# A minibinder for thioredoxin

The target is a thioredoxin protein from Alphaproteobacteria.

Target sequence: MLKKLDQIEEARKLGDPVALERELAANPDNHEARLKLAKILNVEGRRDEAAEHLLQIMRKDRAFDDDGARRQLLQFFEVWGFKDPATVAARRKLSAMLFS

Starting binder sequence: SRPETEAFIARKYEEVKAKGFTQEAKEELLEDLLNYVLLTPGFTEEEVDMQKNFASFIQALFDAQ

Predicted complex (target, then binder):
């Protein structure tokens, strides 16, 4: 419980999610804002939305932030677990994006 | 692309040939390709294209069965 509150406070330092969503509406290729939003959404428990934002970065610019979207997605999976529905769904989407 | 990725693909091709072109072998191959992309730092667009072309080639062989 205390660790969850600390994670929420750390996520809030990344910015206001409403403001980040407005930035992305104005510029969908703002990968820095999208990465920040993904981290905030994860802390809020919105795992499928968080993963989708990382997949969008990988679709457009895999090299962004020193392969940062891939690294962050792996960190999400490590915490969520291999069998978590969000992990399974994100892996299916990534596979379809790469190999369909 | 890096020699390690080329060797990985060559090894997977030999494995699929040895198992036979079954749906199970295809599913195992795609899982291995995905894991390789996820676990390989700095995976390039050229290497993504190489793996995509390989997956398409294998699919064409399965369709020809």
């Amino acid at each position: 419980m205390l660790k969850k509150l600390d994670q929420i406070e750390e996520a809030r330092k990344l910015g206001d999610p409403v403001a980040l969503e407005r930035e992305l509406a104005a510029n969908p290729d703002n990968h820095e804002a999208r990465l920040k939003l993904a981290k905030i959404l994860n802390v809020e428990g919105r795992r499928d939305e968080a993963a989708e934002h990382l997949l969008q970065i990988m679709r457009k610019d895999r090299a962004f932030d020193d392969d940062g979207a891939r690294r962050q997605l792996l960190q999400f999976f490590e915490v969520w677990g291999f069998k978590d529905p969000a992990t399974v769904a994100a892996r299916r989407k990534l596979s379809a994006m790469l190999f369909s | 692309s890096r020699p390690e990725t080329e060797a990985f693909i060559a090894r997977k091709y030999e494995e699929v040939k040895a198992k036979g072109f079954t749906q199970e072998a295809k599913e195992e191959l795609l899982e291995d390709l995905l894991n390789y992309v996820l676990l390989t730092p700095g995976f390039t667009e050229e290497e993504v294209d190489m793996q995509k072309n390989f997956a398409s080639f294998i699919q064409a062989l399965f369709d020809a069965q």

All structures and binding outcomes here are computational predictions, and none has been measured.

## Helix 3 and the loop before it

Binder F43, in the loop, and E45, on helix 3, both graze target R62. Is the F43V, E45D design predicted to bind more strongly than the start?

Prediction: Yes, far more strongly, and it becomes the reference, the best design so far and the base for further mutations. V43 still grazes target R62, while D45 forms a salt bridge with it. Binder V48 gains contact with target L98, and binder K52 with target F99 and S100. The shorter acid may position its charge better, but neither mutation can be credited alone.

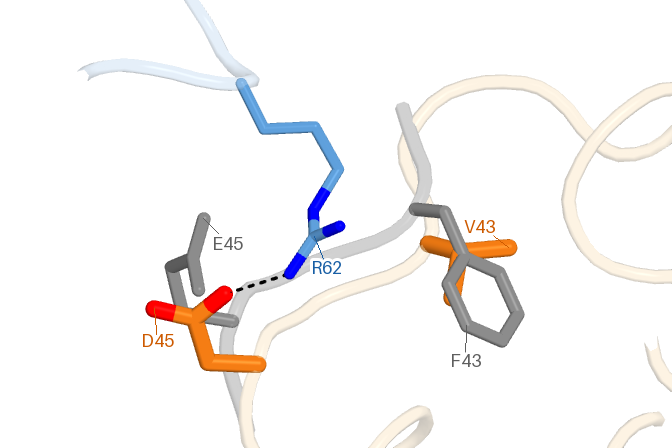
F43V and E45D beside target R62, with old side chains gray, new ones orange and target residues blue. Dashes in these pictures mark polar contacts in a single prediction; the text counts only contacts that most of the models share.

Binder K52, on helix 3, rests against target F99 and hydrogen-bonds to the backbone of target S100. Would K52R bind any differently from the reference?

Prediction: Yes, more strongly, and K52R is carried forward. R52 stays against target F99 but bonds to the backbone of target L98 instead. Arginine's long chain and flat, hydrogen-donating tip probably suit a site offering both an aromatic ring and a backbone carbonyl.

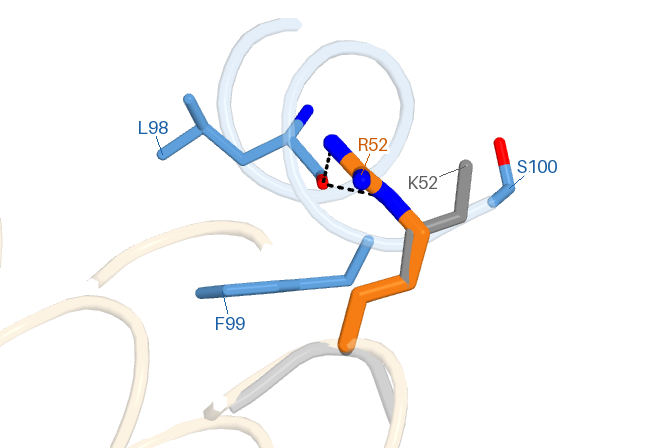
K52R beside target L98, F99 and S100.

## Helix 2, the loop and position 52

On binder helix 2, E31 forms a salt bridge with target R91, and L39 leans on target L74. How do E31K and L39E together alter the interaction?

Prediction: It is greatly diminished, and the reference stands. K31 merely brushes target R91, E39 hardly reaches target R70, and binder T44 loses a backbone hydrogen bond to target R62. Reversing a paired charge and charging a hydrophobic contact could each be costly.

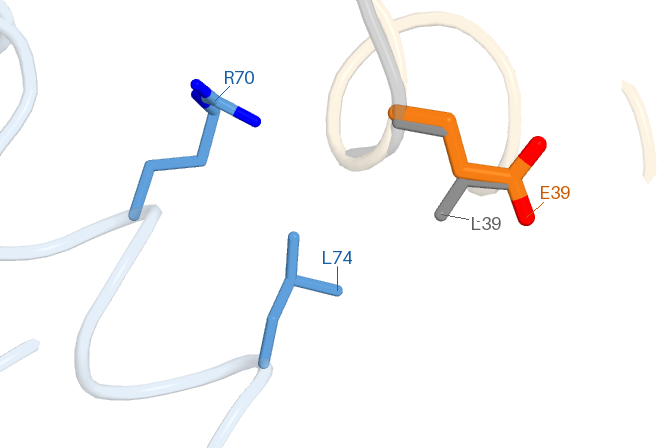
L39E beside target R70 and L74.

Binder L33, on helix 2, and R52 both lie against target F99, and R52 also bonds to the backbone of target L98. What effect do L33F and R52E have on affinity?

Prediction: Affinity drops sharply, so neither is kept. The binder cannot be placed reliably, leaving its contacts unknown. Glutamate cannot donate arginine's hydrogen bond, and phenylalanine might crowd target F99, but their effects are not separated.

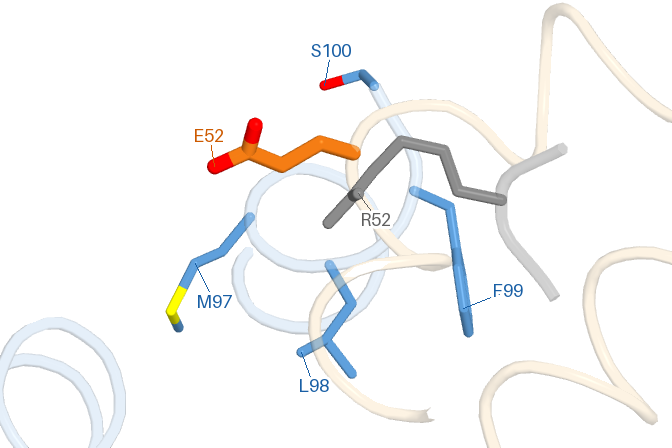
R52E laid onto the reference pose, with target M97, L98, F99 and S100.

Binder T40, in the loop, makes glancing contact with target R70. Is T40N predicted to bind more strongly?

Prediction: No, it appears comparable, and T40 stays. N40 is similarly marginal, although binder L39 loses contact with target L74. Exchanging small polar residues at the interface's edge probably matters little.

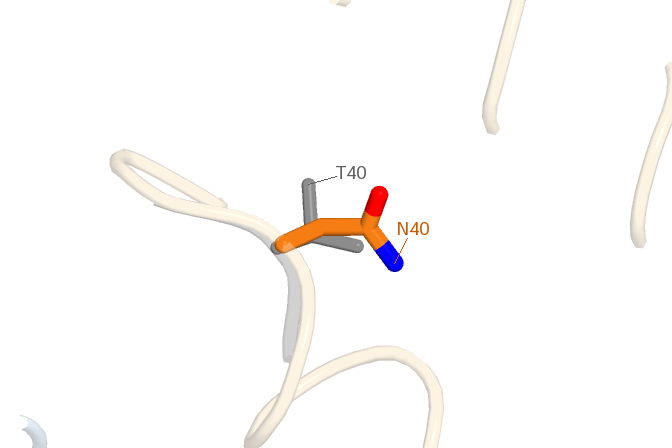
T40N, with no target residue near enough to draw.

Binder L34, on helix 2, nestles among target R91, L94 and S95. Would L34H bind any differently from the reference?

Prediction: Yes, far more weakly, so L34 remains. No dependable bound structure emerges. A rigid, polar ring is probably a poor substitute for leucine against target L94 and the hydrocarbon part of target R91.

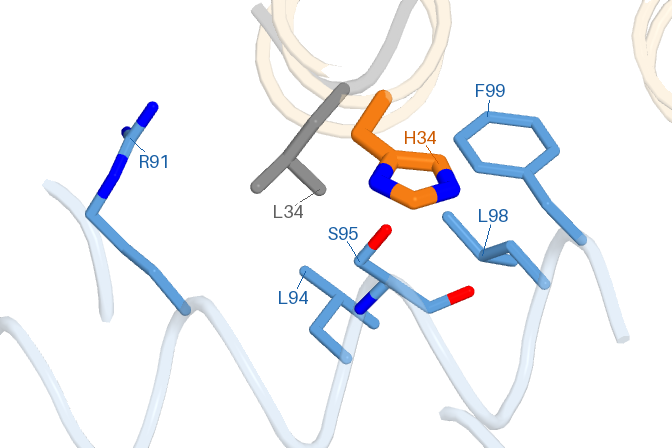
L34H laid onto the reference pose, with target R91, L94, S95, L98 and F99.

Binder R52 engages both the backbone of target L98 and target F99. How does R52W alter the interaction?

Prediction: It is greatly diminished, and R52 is retained. The binder's placement is uncertain. Although tryptophan can pair with aromatic rings, it may be too bulky and stiff here, and it removes the positive charge.

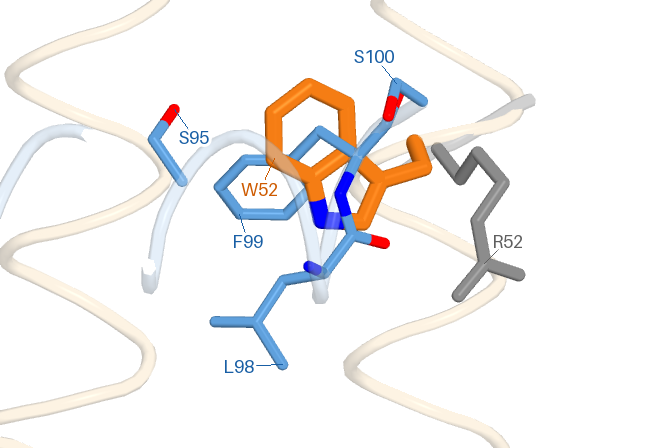
R52W laid onto the reference pose, with target S95, L98, F99 and S100.

Binder P41, in the loop, skims target D67 and R70, while binder R52 holds target L98 and F99. What effect do P41A and R52V have on affinity?

Prediction: Affinity falls steeply, and both are dropped. A41 skims only target R70, and V52 touches target F99 without the hydrogen bond. The binder loop loses backbone bonds to target D67 and R62, and binder L38 leaves target L94. Valine's short, nonpolar side chain is a plausible cause, though losing proline may also loosen the loop.

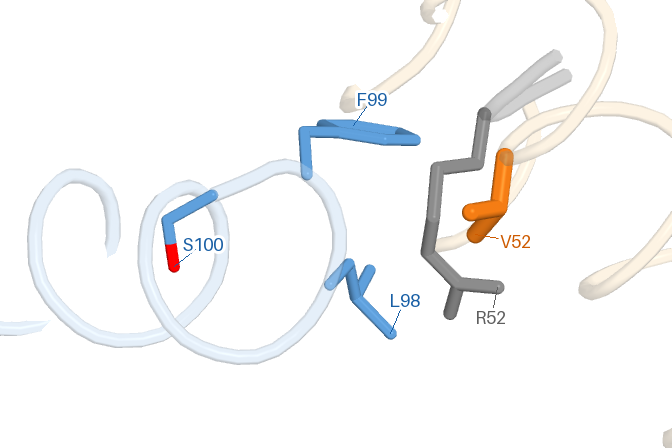
R52V beside target L98, F99 and S100.

Binder N35, on helix 2, hydrogen-bonds to target R91. Is N35E predicted to bind more strongly?

Prediction: No, it appears to bind far more weakly, so N35 stays. E35 forms a salt bridge with target R91, but binder V43 and T44 lose their backbone bonds to target R62. A second acid beside binder E31 may compete for the same arginine or shift the binder, outweighing the new charge pair.

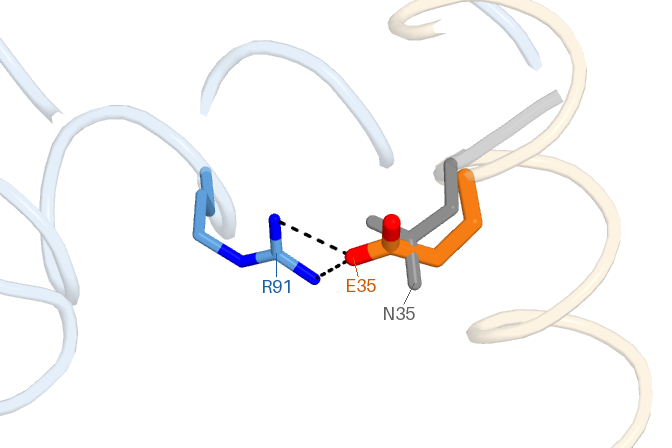
N35E beside target R91.

Binder E31 pairs its charge with target R91. Would E31P bind any differently from the reference?

Prediction: Yes, far more weakly, and E31 is kept. The complex cannot be modelled reliably. Proline, like lysine earlier, removes the acid needed for the salt bridge, and it probably also distorts helix 2.

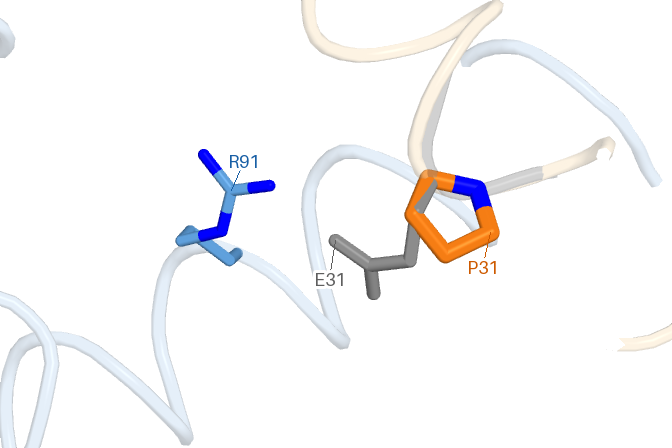
E31P beside target R91.

## Position 56 on helix 3

Binder S56 has no lasting contact with the target. How does S56H alter the interaction?

Prediction: It is enhanced, and this design becomes the reference. H56 hydrogen-bonds to the backbone of target F99, and binder L30 now settles against that residue too. Histidine probably spans a gap that serine is too short to cross.

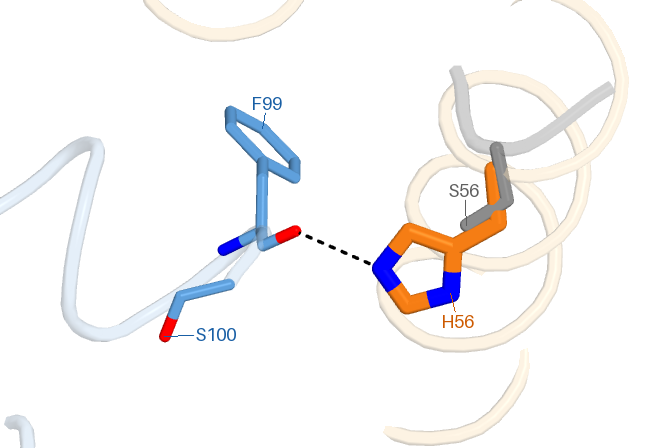
S56H beside target F99 and S100.

Binder H56 now bonds to the backbone of target F99. What effect does H56N have on affinity?

Prediction: Affinity decreases, so H56 stays. N56, like serine, makes no consistent target contact. Asparagine can form hydrogen bonds but apparently lacks the reach or orientation for this one.

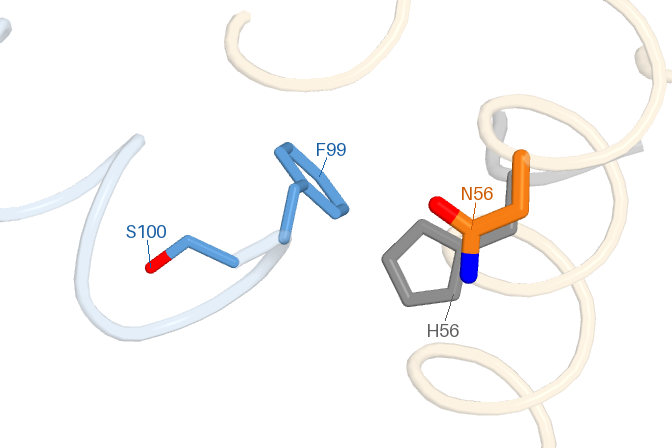
H56N beside target F99 and S100.

Starting again from binder H56 and its bond to target F99, is H56W predicted to bind more strongly?

Prediction: No, it appears to bind more weakly, and the reference is unchanged. W56 rests on target S100 without the hydrogen bond. This suggests that a well-placed polar group matters more here than a larger ring.

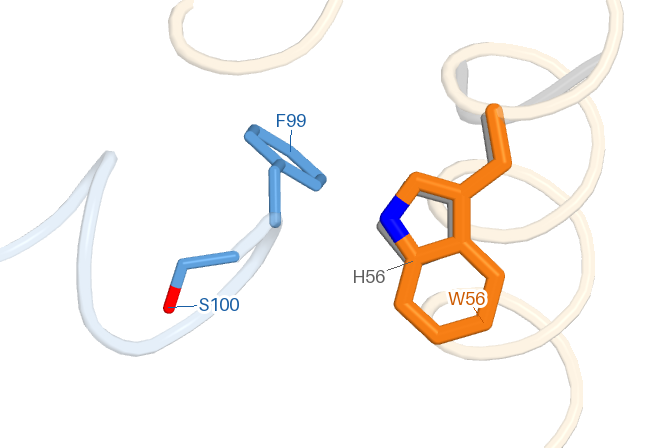
H56W beside target F99 and S100.

## The loop and its flanking helices

Binder P41 lightly touches target D67 and R70, and binder D45 forms a salt bridge with target R62. Would a design with P41N and D45S bind any differently?

Prediction: Yes, far more weakly, and neither is adopted. There is no trustworthy structure from which to read contacts. Serine cannot keep the salt bridge, a likely cost, but the loop mutation may contribute.

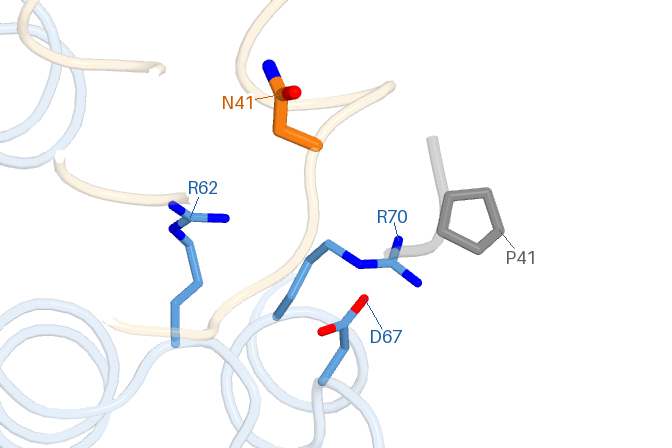
P41N laid onto the reference pose, with target R62, D67 and R70.

With binder P41 at the fringe of target D67 and R70, how does P41Q alone alter the interaction?

Prediction: Its strength is essentially unaltered, and P41 stays. Q41 hydrogen-bonds to target D66 and R70 and lies against target D67. These contacts bring no evident gain, perhaps because exposed hydrogen bonds largely replace bonds to water.

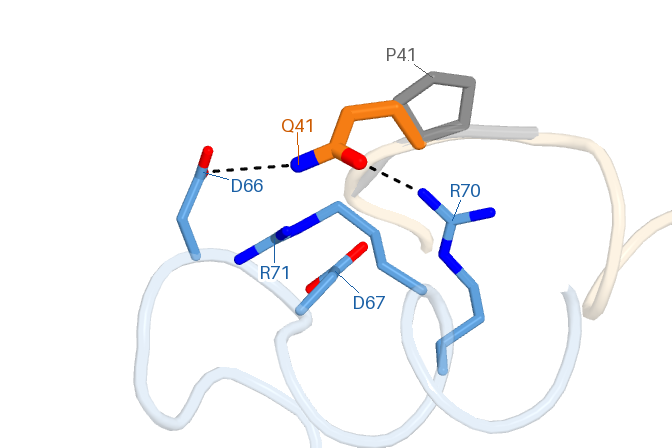
P41Q beside target D66, D67, R70 and R71.

Binder L33 presses against target F99 from helix 2. What effect does L33A have on affinity?

Prediction: Affinity decreases, so L33 is retained. A33 still meets target F99, but its methyl group presumably buries less of the ring than leucine does.

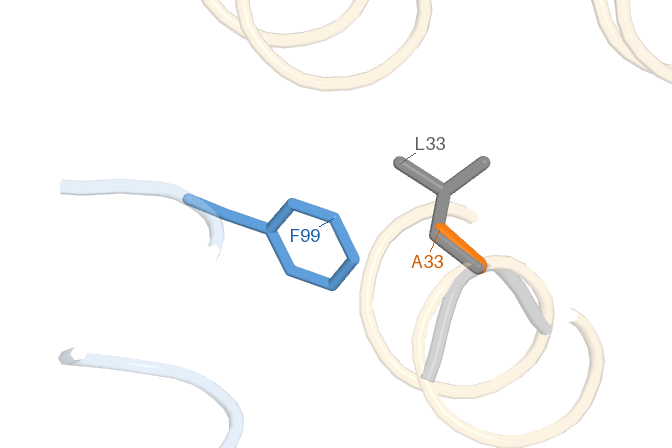
L33A beside target F99.

In the binder loop, P41 grazes target D67 and R70, and V43 makes a backbone hydrogen bond to target R62. Is the P41D, V43M design predicted to bind more strongly?

Prediction: No, it appears to bind far more weakly, and both are set aside. D41 forms a salt bridge with target R70, and M43 keeps the backbone bond. However, binder L38 trades target L94 for target F77, binder G42 loses its bond to target D67, and binder V48 leaves target L98. Either mutation may reshape the loop and unsettle the neighboring helices.

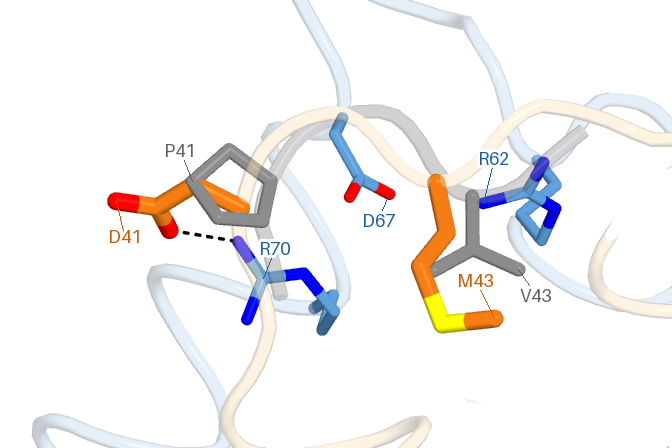
P41D and V43M beside target R62, D67 and R70.

Binder L34 fits against target R91, L94 and S95. Would L34E bind any differently from the reference?

Prediction: Yes, far more weakly, so L34 stays. As with histidine, no reliable binding arrangement is found. Despite the target's nearby arginine, this site seems to need a nonpolar side chain, and burying a charge is generally costly.

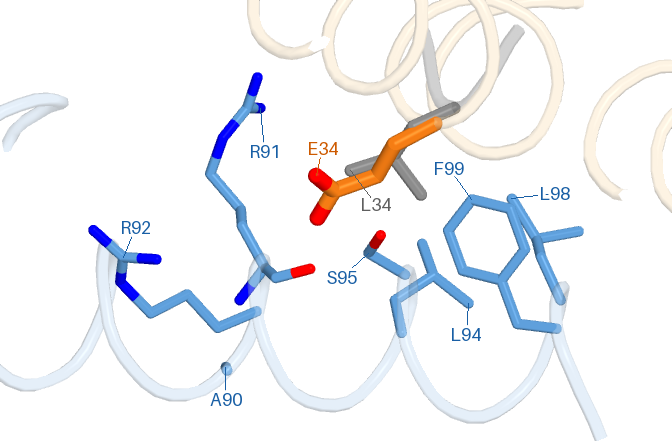
L34E laid onto the reference pose, with target residues including R91, L94 and S95.

Binder R52 bonds to the backbone of target L98 while lying against target F99. How does R52Q alter the interaction?

Prediction: It is greatly diminished, and R52 remains. Q52 keeps the hydrogen bond but leaves target F99, which binder A55 now touches. Binder V43, V48 and H56 lose their respective contacts with target R62, L98 and F99. Across the variants at this position, length and positive charge together seem important, since only lysine and arginine fare well.

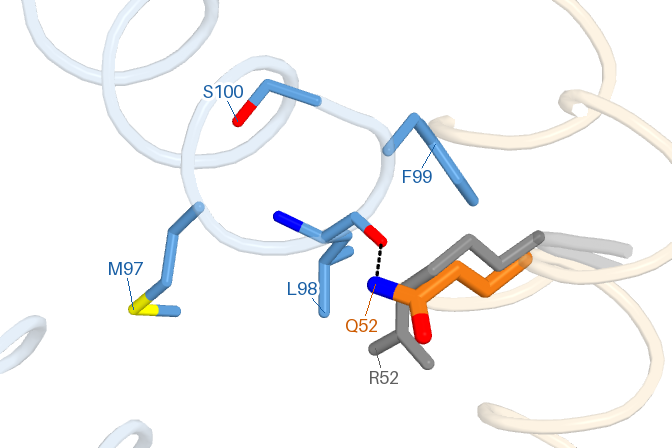
R52Q beside target M97, L98, F99 and S100.

## The whole interface

The best design overall carries F43V, E45D, K52R and S56H, and is predicted to bind far more strongly than the start.

Final binder sequence: SRPETEAFIARKYEEVKAKGFTQEAKEELLEDLLNYVLLTPGVTDEEVDMQRNFAHFIQALFDAQ

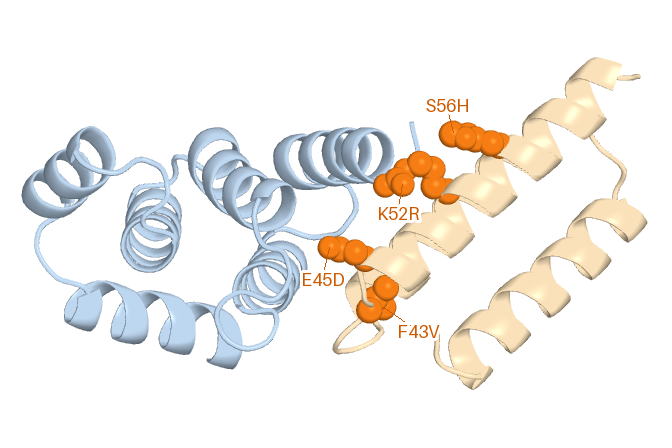
The final complex, with the target pale blue, the binder pale orange and side chains that differ from the start as orange spheres.

What does this target want from a binder?

The predictions favor a hydrophobic face on binder helix 2, where L30, L33, L34, V37, L38 and L39 cover target L74, L94, L98 and F99. Single mutations support leucine at 33 and especially 34. Beside them, acidic E31 and neutral N35 suit target R91.

On binder helix 3, they favor arginine at 52 and histidine at 56, both reaching the target's backbone near its C-terminus. Binder V43 and D45, favored as a pair, engage target R62, while binder G42 bonds through its backbone to target D67. The loop tolerates T40N or P41Q.

The predictions argue against polar residues at binder position 34, proline at 31, alanine at 33, glutamate at 35, and replacing R52 or H56. They also warn against adding a salt bridge at the expense of existing packing and the loop's backbone hydrogen bonds.